# Changing a nanobody against high-potential iron-sulfur protein isozyme 2

How does a binder cover greasy side chains without leaving the polar groups between them short of hydrogen bonds? This is the problem posed by a site, made mostly of loops, on high-potential iron-sulfur protein isozyme 2 from Ectothiorhodospiraceae. All structures and binding effects here are predicted, not measured.

Target sequence: MERLSEDDPAAQALEYRHDASSVQHPAYEEGQTCLNCLLYTDASAQDWGPCSVFPGKLVSANGWCTAWVAR

Starting nanobody: EVQLVESGGGLVQPGGSLRLSCAASGFTSSISMIGWFRQAPGQEREFVANIITLEDSTDYSDSAKGRFTISRDNAKNTVYLQMNSLKPEDTGVYFCAAMRFRSPAHPGEEGVYWGQGTQVTVSS

The two are predicted to dock like this:
């Protein structure tokens, strides 16, 4: 599976970043990452894992996007 | 505002099929995604399938691919999960969920709405 690019139109639409620490979105709260997101479908994947809003792509476990919701 | 009512669960033999329904009321342009999650006893709730509502884009967990199909009735605010080739490992409570994504214009309005769940039991 390919890794999601931050330049991908789907990634841009959801303001996805590989590194949550670089996020400046007003709704971002410290500690939110793909690894603890409900939509990160393989909680054991510590580096890159699947995300249900980016079908066919791997997202960074340390990333974040506007679809983030607590597990 | 948003209310989700699941139906279609039950007891079925291995290899059998069930069709789950999720009837949503109050569902408008503000819902970003609707889908199905399941929870077996003693485990965390896990993703099964979803639809992103604007584009009808679908995704499935690895365990659901090739066996389950999520669909939406455009004339109704109803989402279905067709489950074929059921296995004992599919046993659990199936929850419908609707979700709003974060928006810079409306911070704090994001979140997930859950139905009450419907039991699916696959046993011989």
């Amino acid at each position: 599976m390919e890794r999601l690019s931050e330049d991908d139109p789907a990634a841009q639409a959801l303001e996805y970043r590989h590194d949550a620490s670089s996020v400046q979105h007003p709704a971002y709260e410290e500690g939110q990452t793909c690894l603890n997101c409900l939509l990160y479908t393989d909680a054991s994947a510590q580096d890159w894992g699947p995300c249900s809003v980016f079908p066919g792509k791997l997202v960074s476990a340390n990333g974040w996007c506007t679809a983030w919701v607590a597990r | 505002e948003v209310q989700l009512v699941e139906s279609g669960g039950g007891l079925v033999q291995p290899g059998g099929s069930l069709r789950l329904s999720c009837a949503a009321s109050g569902f408008t342009s503000s819902i970003s995604m609707i889908g199905w999650f399941r929870q077996a006893p003693g485990q965390e709730r896990e993703f099964v399938a979803n639809i992103i509502t604007l584009e009808d884009s679908t995704d499935y967990s690895d365990s659901a691919k090739g066996r389950f199909t999520i669909s939406r009735d455009n004339a109704k605010n109803t989402v279905y999960l067709q489950m074929n080739s059921l296995k004992p490992e599919d046993t659990g409570v199936y929850f419908c969920a609707a979700m709003r994504f974060r928006s810079p214009a409306h911070p704090g309005e994001e979140g997930v709405y859950w139905g009450q769940g419907t039991q699916v039991t696959v046993s011989s």

Numbering runs sequentially along each chain and follows no antibody scheme. Every change is in the binder, and each candidate is built from and compared with the best design so far.

## F101K and R102Y

Problem: If we swap in F101K and R102Y, does the binder hold on any differently?

Solution: Yes, its predicted hold is far weaker. In CDR3, F101 lies against target L14, V53 and A67, while R102 touches target A27 and W64 and hydrogen-bonds to the backbone of T66 and W68. The candidate cannot be placed reliably. Lost hydrophobic packing, lost hydrogen bonds or both could be responsible.

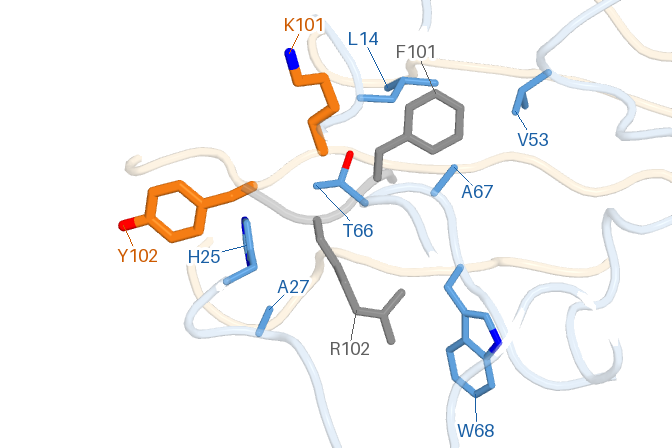
F101K and R102Y on the earlier pose, with old side chains gray, new ones orange and target residues, including L14, T66 and W68, blue. Throughout, dashed lines are the polar contacts of just the one model drawn; the text follows the consensus of the predictions, so the two can differ.

## M99A and R100K

Problem: Do M99A and R100K leave binding better or worse?

Solution: Far worse in prediction, with no trustworthy pose. In CDR3, M99 covers target L39, A67 and V69, whereas R100 has no lasting contact. Alanine may leave a hollow over that patch, though the two changes are not separated.

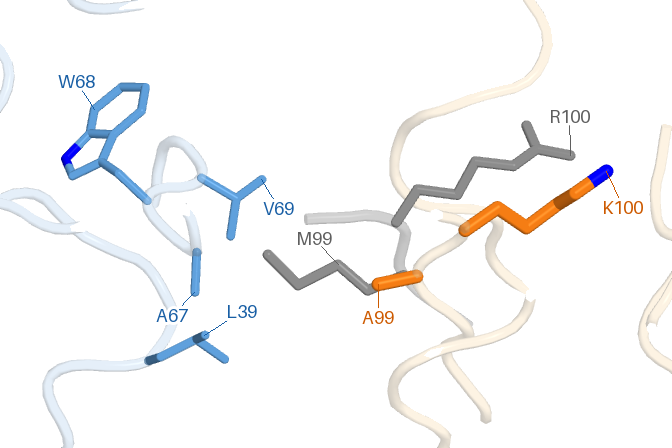
M99A and R100K on the earlier pose, near target L39, A67 and V69.

## S29D and N50L

Problem: Which tag fits S29D with N50L: better, worse or tie?

Solution: Worse, as modelled, and the pose is uncertain. S29 in CDR1 has no steady partner, but N50 in CDR2 hydrogen-bonds to target S52. Leucine's side chain cannot do that, which makes N50L the likelier cause.

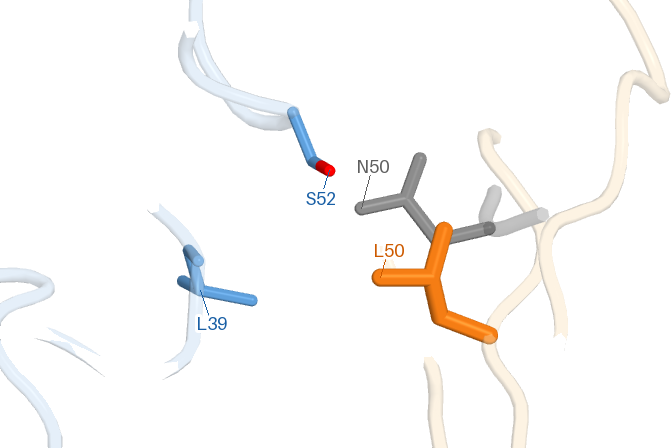
N50L near target L39 and S52.

## D59E

Problem: How does D59E rate for binding?

Solution: Most likely neutral, by prediction, so D59 stays. Both acids at this CDR2 position rest against target S52 and P55, and the extra length finds no new partner.

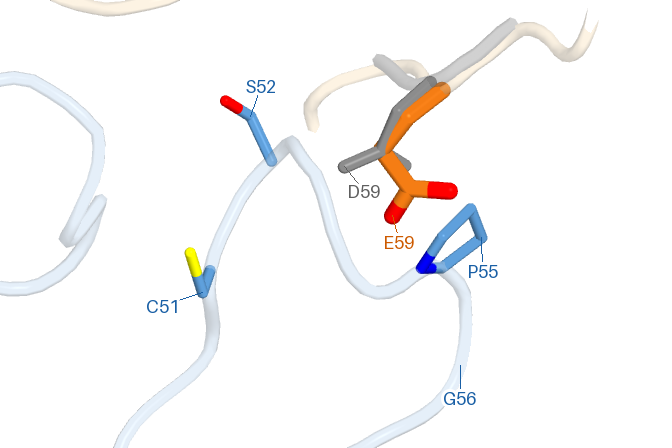
D59E near target S52 and P55.

## N50R and S57I

Problem: True or false: N50R with S57I strengthens binding?

Solution: False; computed binding weakens, and no dependable pose emerges. Arginine may be too long to reproduce the bond from N50 to target S52. S57, also in CDR2, only grazes target P55, and isoleucine's own effect is unknown.

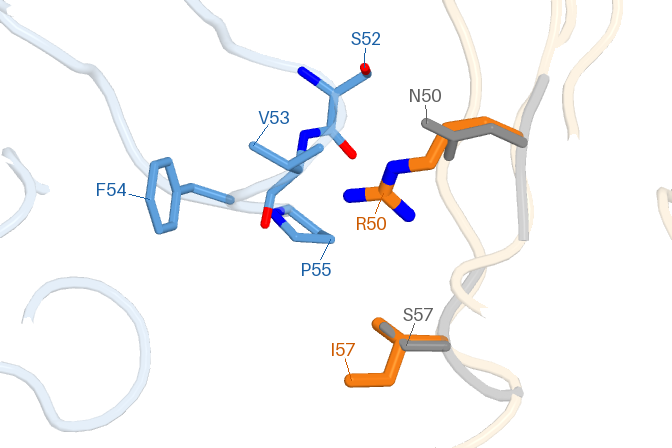
N50R and S57I on the earlier pose, near target S52 and P55.

## N50R and S57D

Problem: If we order N50R with S57D, should we expect better or worse binding?

Solution: Worse; predicted binding drops, again without a clear pose. With either a greasy or an acidic residue at binder position 57 giving this result, suspicion falls on the shared N50R, which replaces a hydrogen-bond partner of target S52.

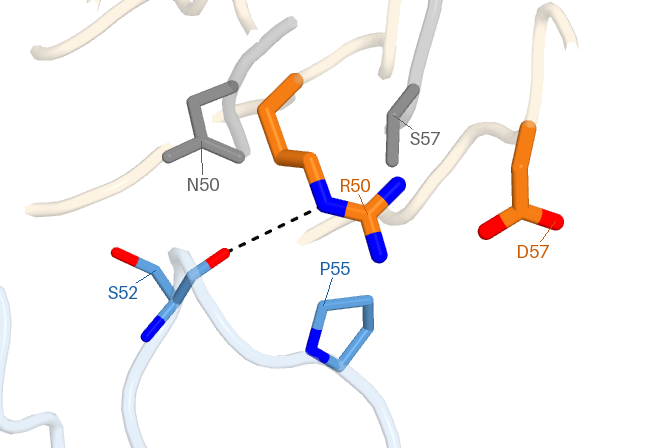
N50R and S57D near target S52 and P55.

## T58I

Problem: Does swapping in T58I alter the binder's hold?

Solution: Yes, it is predicted to hold on better, and T58I is carried forward. Threonine and isoleucine at this CDR2 position both merely brush target P55, so the contacts do not explain the gain.

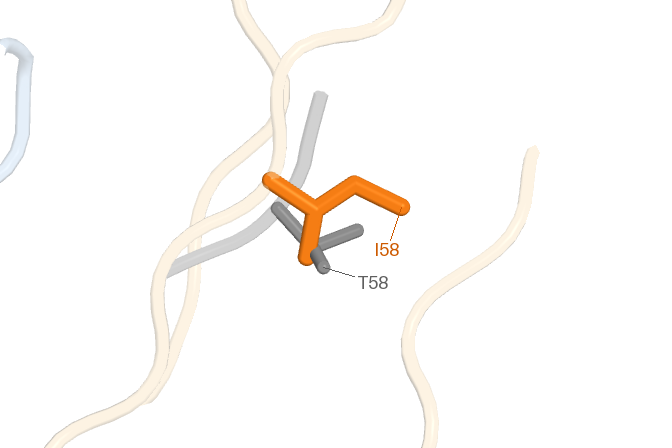
T58I, with no target residue close enough to draw.

## M33L

Problem: Is binding better or worse with M33L?

Solution: Better, by prediction, and M33L is kept. This CDR1 residue sits against target L39 before and after. Branched, less flexible leucine may fit that hydrophobic neighbour more snugly.

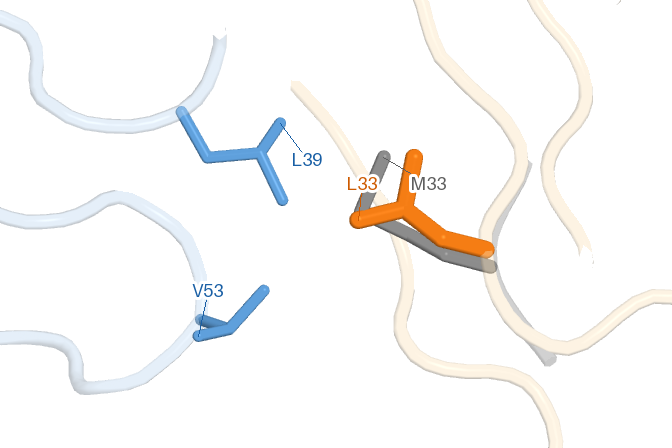
M33L near target L39 and V53.

## F101V and R102Y

Problem: Is F101V with R102Y better, worse or a tie?

Solution: Far worse in prediction, with no reliable placement. Valine offers less surface than F101 to target L14 and A67, and tyrosine is unlikely to replace arginine's bond to the backbone of target W68. Both candidates carrying R102Y also alter F101, so the blame cannot be divided.

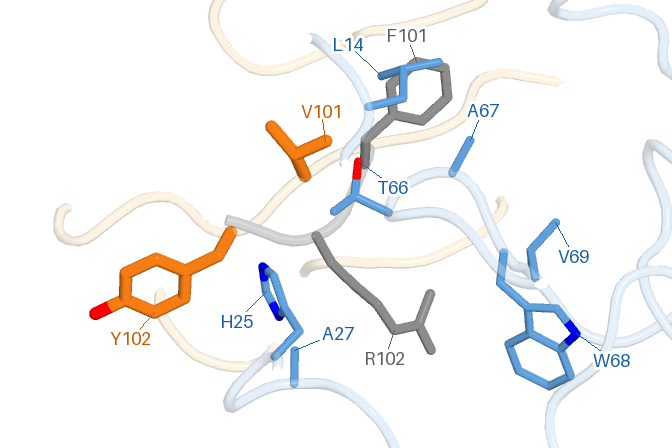
F101V and R102Y on the earlier pose, near target L14, A67 and W68.

## M99I

Problem: What rating does M99I earn?

Solution: Beneficial, with a large predicted gain, and it is kept. Methionine here touches target L38, L39 and V69. Isoleucine retains L39 and V69, while binder V112 loses its contact with target V69. The contacts alone do not explain the gain, but a stiffer side chain may suit this greasy patch.

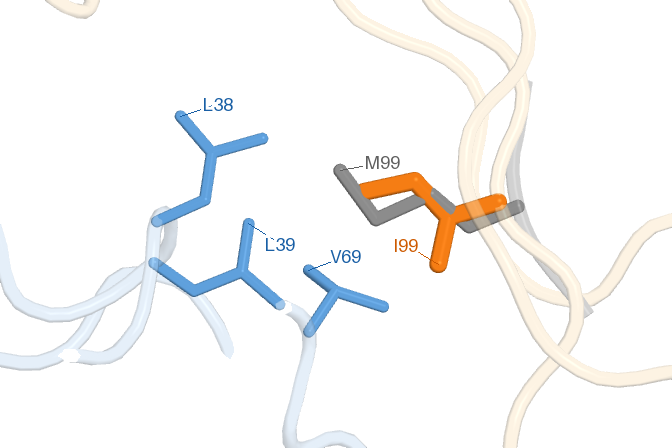
M99I near target L38, L39 and V69.

## N50L and G111N

Problem: Is it true that N50L with G111N strengthens binding?

Solution: No, modelled binding weakens. L50 touches target S52 but forfeits asparagine's hydrogen bonds to its side chain and backbone, and binder L33 and I99 lose contact with target L39. In CDR3, N111 gains a bond to the backbone of target W68 and P107 meets target A27, apparently too little to compensate.

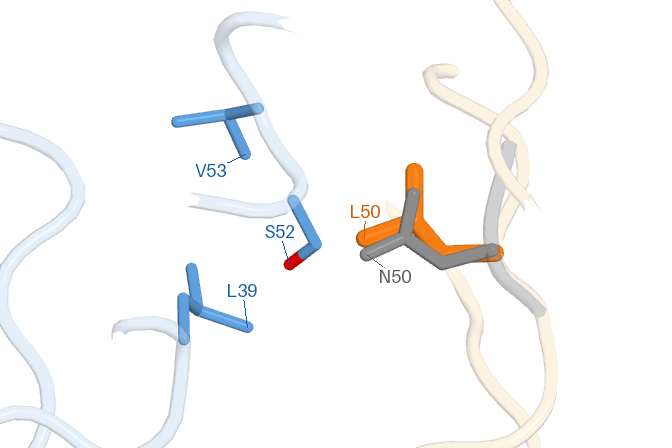
N50L near target L39, S52 and V53.

## I52L

Problem: Would an order for I52L bring a better or worse binder?

Solution: Neither; predicted binding is about the same, and I52 stays. Both isomers at this CDR2 position lean on target V53, which seems to accept either hydrophobic shape.

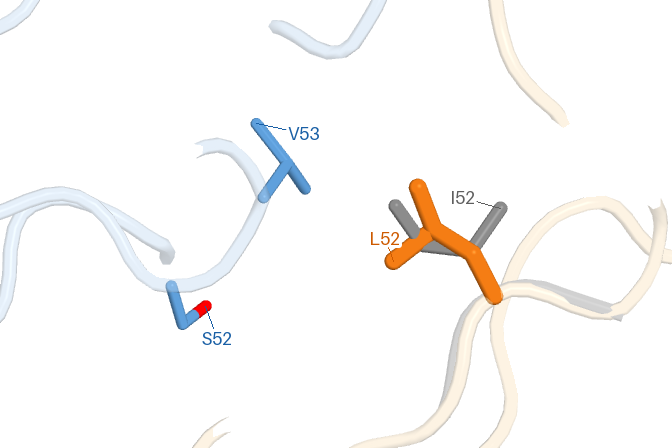
I52L near target S52 and V53.

## I58T

Problem: If I58T restores threonine, does the hold differ?

Solution: Not really, as computed, so I58 remains. Either residue only skims target P55, although binder N50 now adds packing against target S52. Isoleucine's earlier advantage may depend on the surrounding sequence.

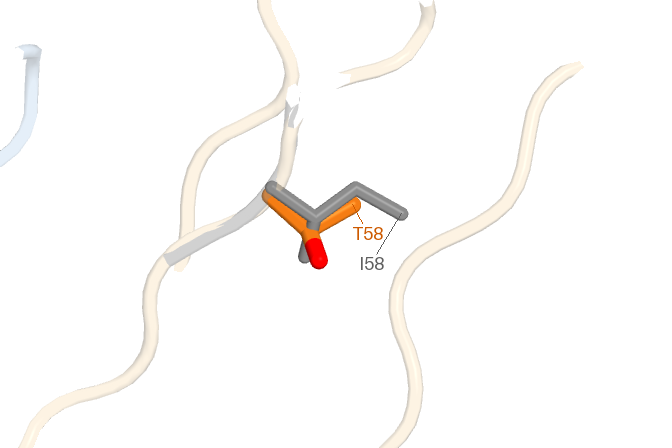
I58T, with no target residue near enough to show.

## I99V

Problem: Does I99V leave binding better or worse?

Solution: Neither; predicted binding looks about equal, and I99 is retained. Shorter valine keeps target V69 but no longer reaches L39. Both side chains branch next to the backbone, which may matter more here than reach.

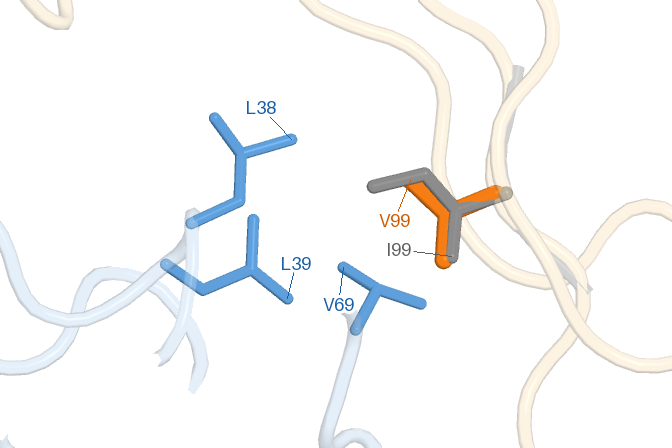
I99V near target L38, L39 and V69.

## N50L

Problem: How should N50L alone be tagged: better, worse or tie?

Solution: Worse, by prediction. Leucine is close to asparagine in size and still touches target S52, but the hydrogen bonds to that serine's side chain and backbone vanish. With the change isolated, the polar amide appears to be what counts.

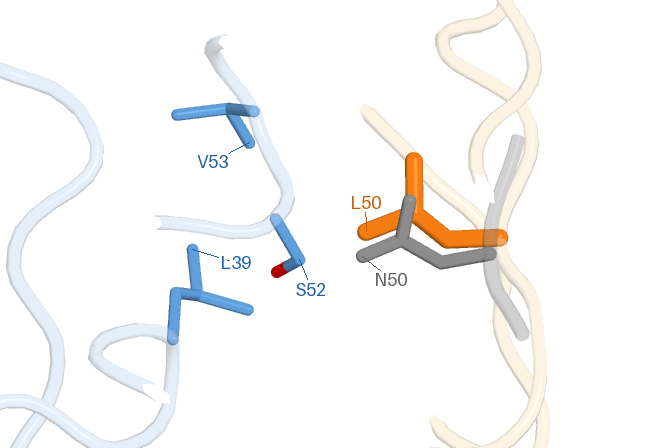
N50L beside target S52, with L39 and V53.

## S57T and P104Y

Problem: How do S57T and P104Y rate together?

Solution: Most likely beneficial, as modelled, and both are kept. T57 settles against target P55, which serine hardly reaches. In CDR3, P104 touches only target H25, whereas Y104 spreads over target E15, H25 and P26 and hydrogen-bonds to E15, as suits a broad ring with a hydroxyl tip. Binder R102 also gains a bond to the backbone of target A27. Neither change can take sole credit.

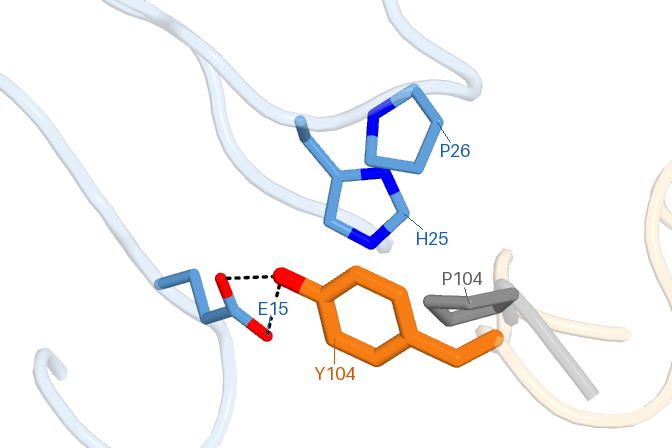
P104Y near target E15, H25 and P26.

## N50P and R102T

Problem: True or false: N50P with R102T strengthens binding?

Solution: False; predicted binding is far weaker, and the pose is unresolved. Proline lacks the amide that bonds to target S52 and may distort the binder's strand. Threonine is probably too short to bridge the backbones of target A27 and W68 as arginine does. Either change could be at fault.

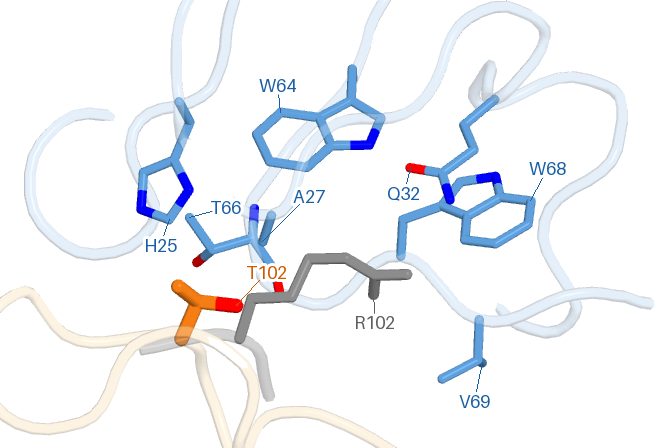
R102T near target A27, W64, T66 and W68.

## What this target wants

The overall best design carries M33L, S57T, T58I, M99I and P104Y. It is predicted to bind far better than the start, with a confidently modelled interface.

Final sequence: EVQLVESGGGLVQPGGSLRLSCAASGFTSSISLIGWFRQAPGQEREFVANIITLEDTIDYSDSAKGRFTISRDNAKNTVYLQMNSLKPEDTGVYFCAAIRFRSYAHPGEEGVYWGQGTQVTVSS

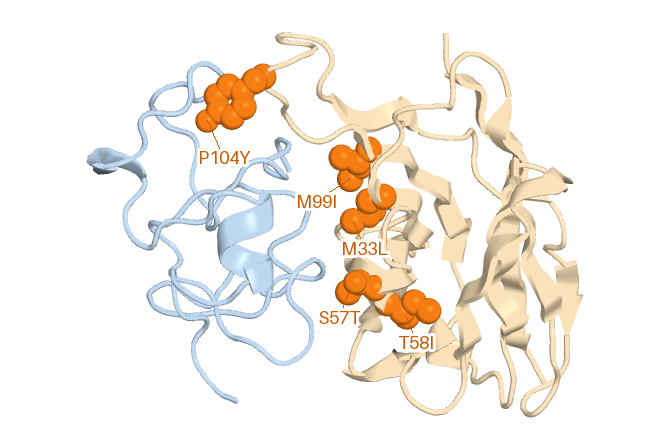
The final complex, with the target pale blue, the binder pale orange and side chains that differ from the start as orange spheres.

The predictions favor branched hydrophobic side chains over target L39 and V69: leucine at binder position 33, and isoleucine or valine at 99. Isoleucine or leucine at binder position 52 covers target V53. Aromatic residues complete the packing, with binder F101 on target L14 and A67, and, though never varied, framework F37 and W114 on target L38 and framework F47 on target T41 and S52.

For the polar groups, the predictions favor binder N50 facing target S52, and binder R102 bonding to the target backbone at A27, T66 and W68. They also favor binder T57 and Y104 together, against target P55 and E15 respectively, while either acid serves at binder position 59. They disfavor replacing N50, even with a hydrophobic residue of similar size, as well as the paired changes that remove R102 and F101 or shrink binder position 99 to alanine.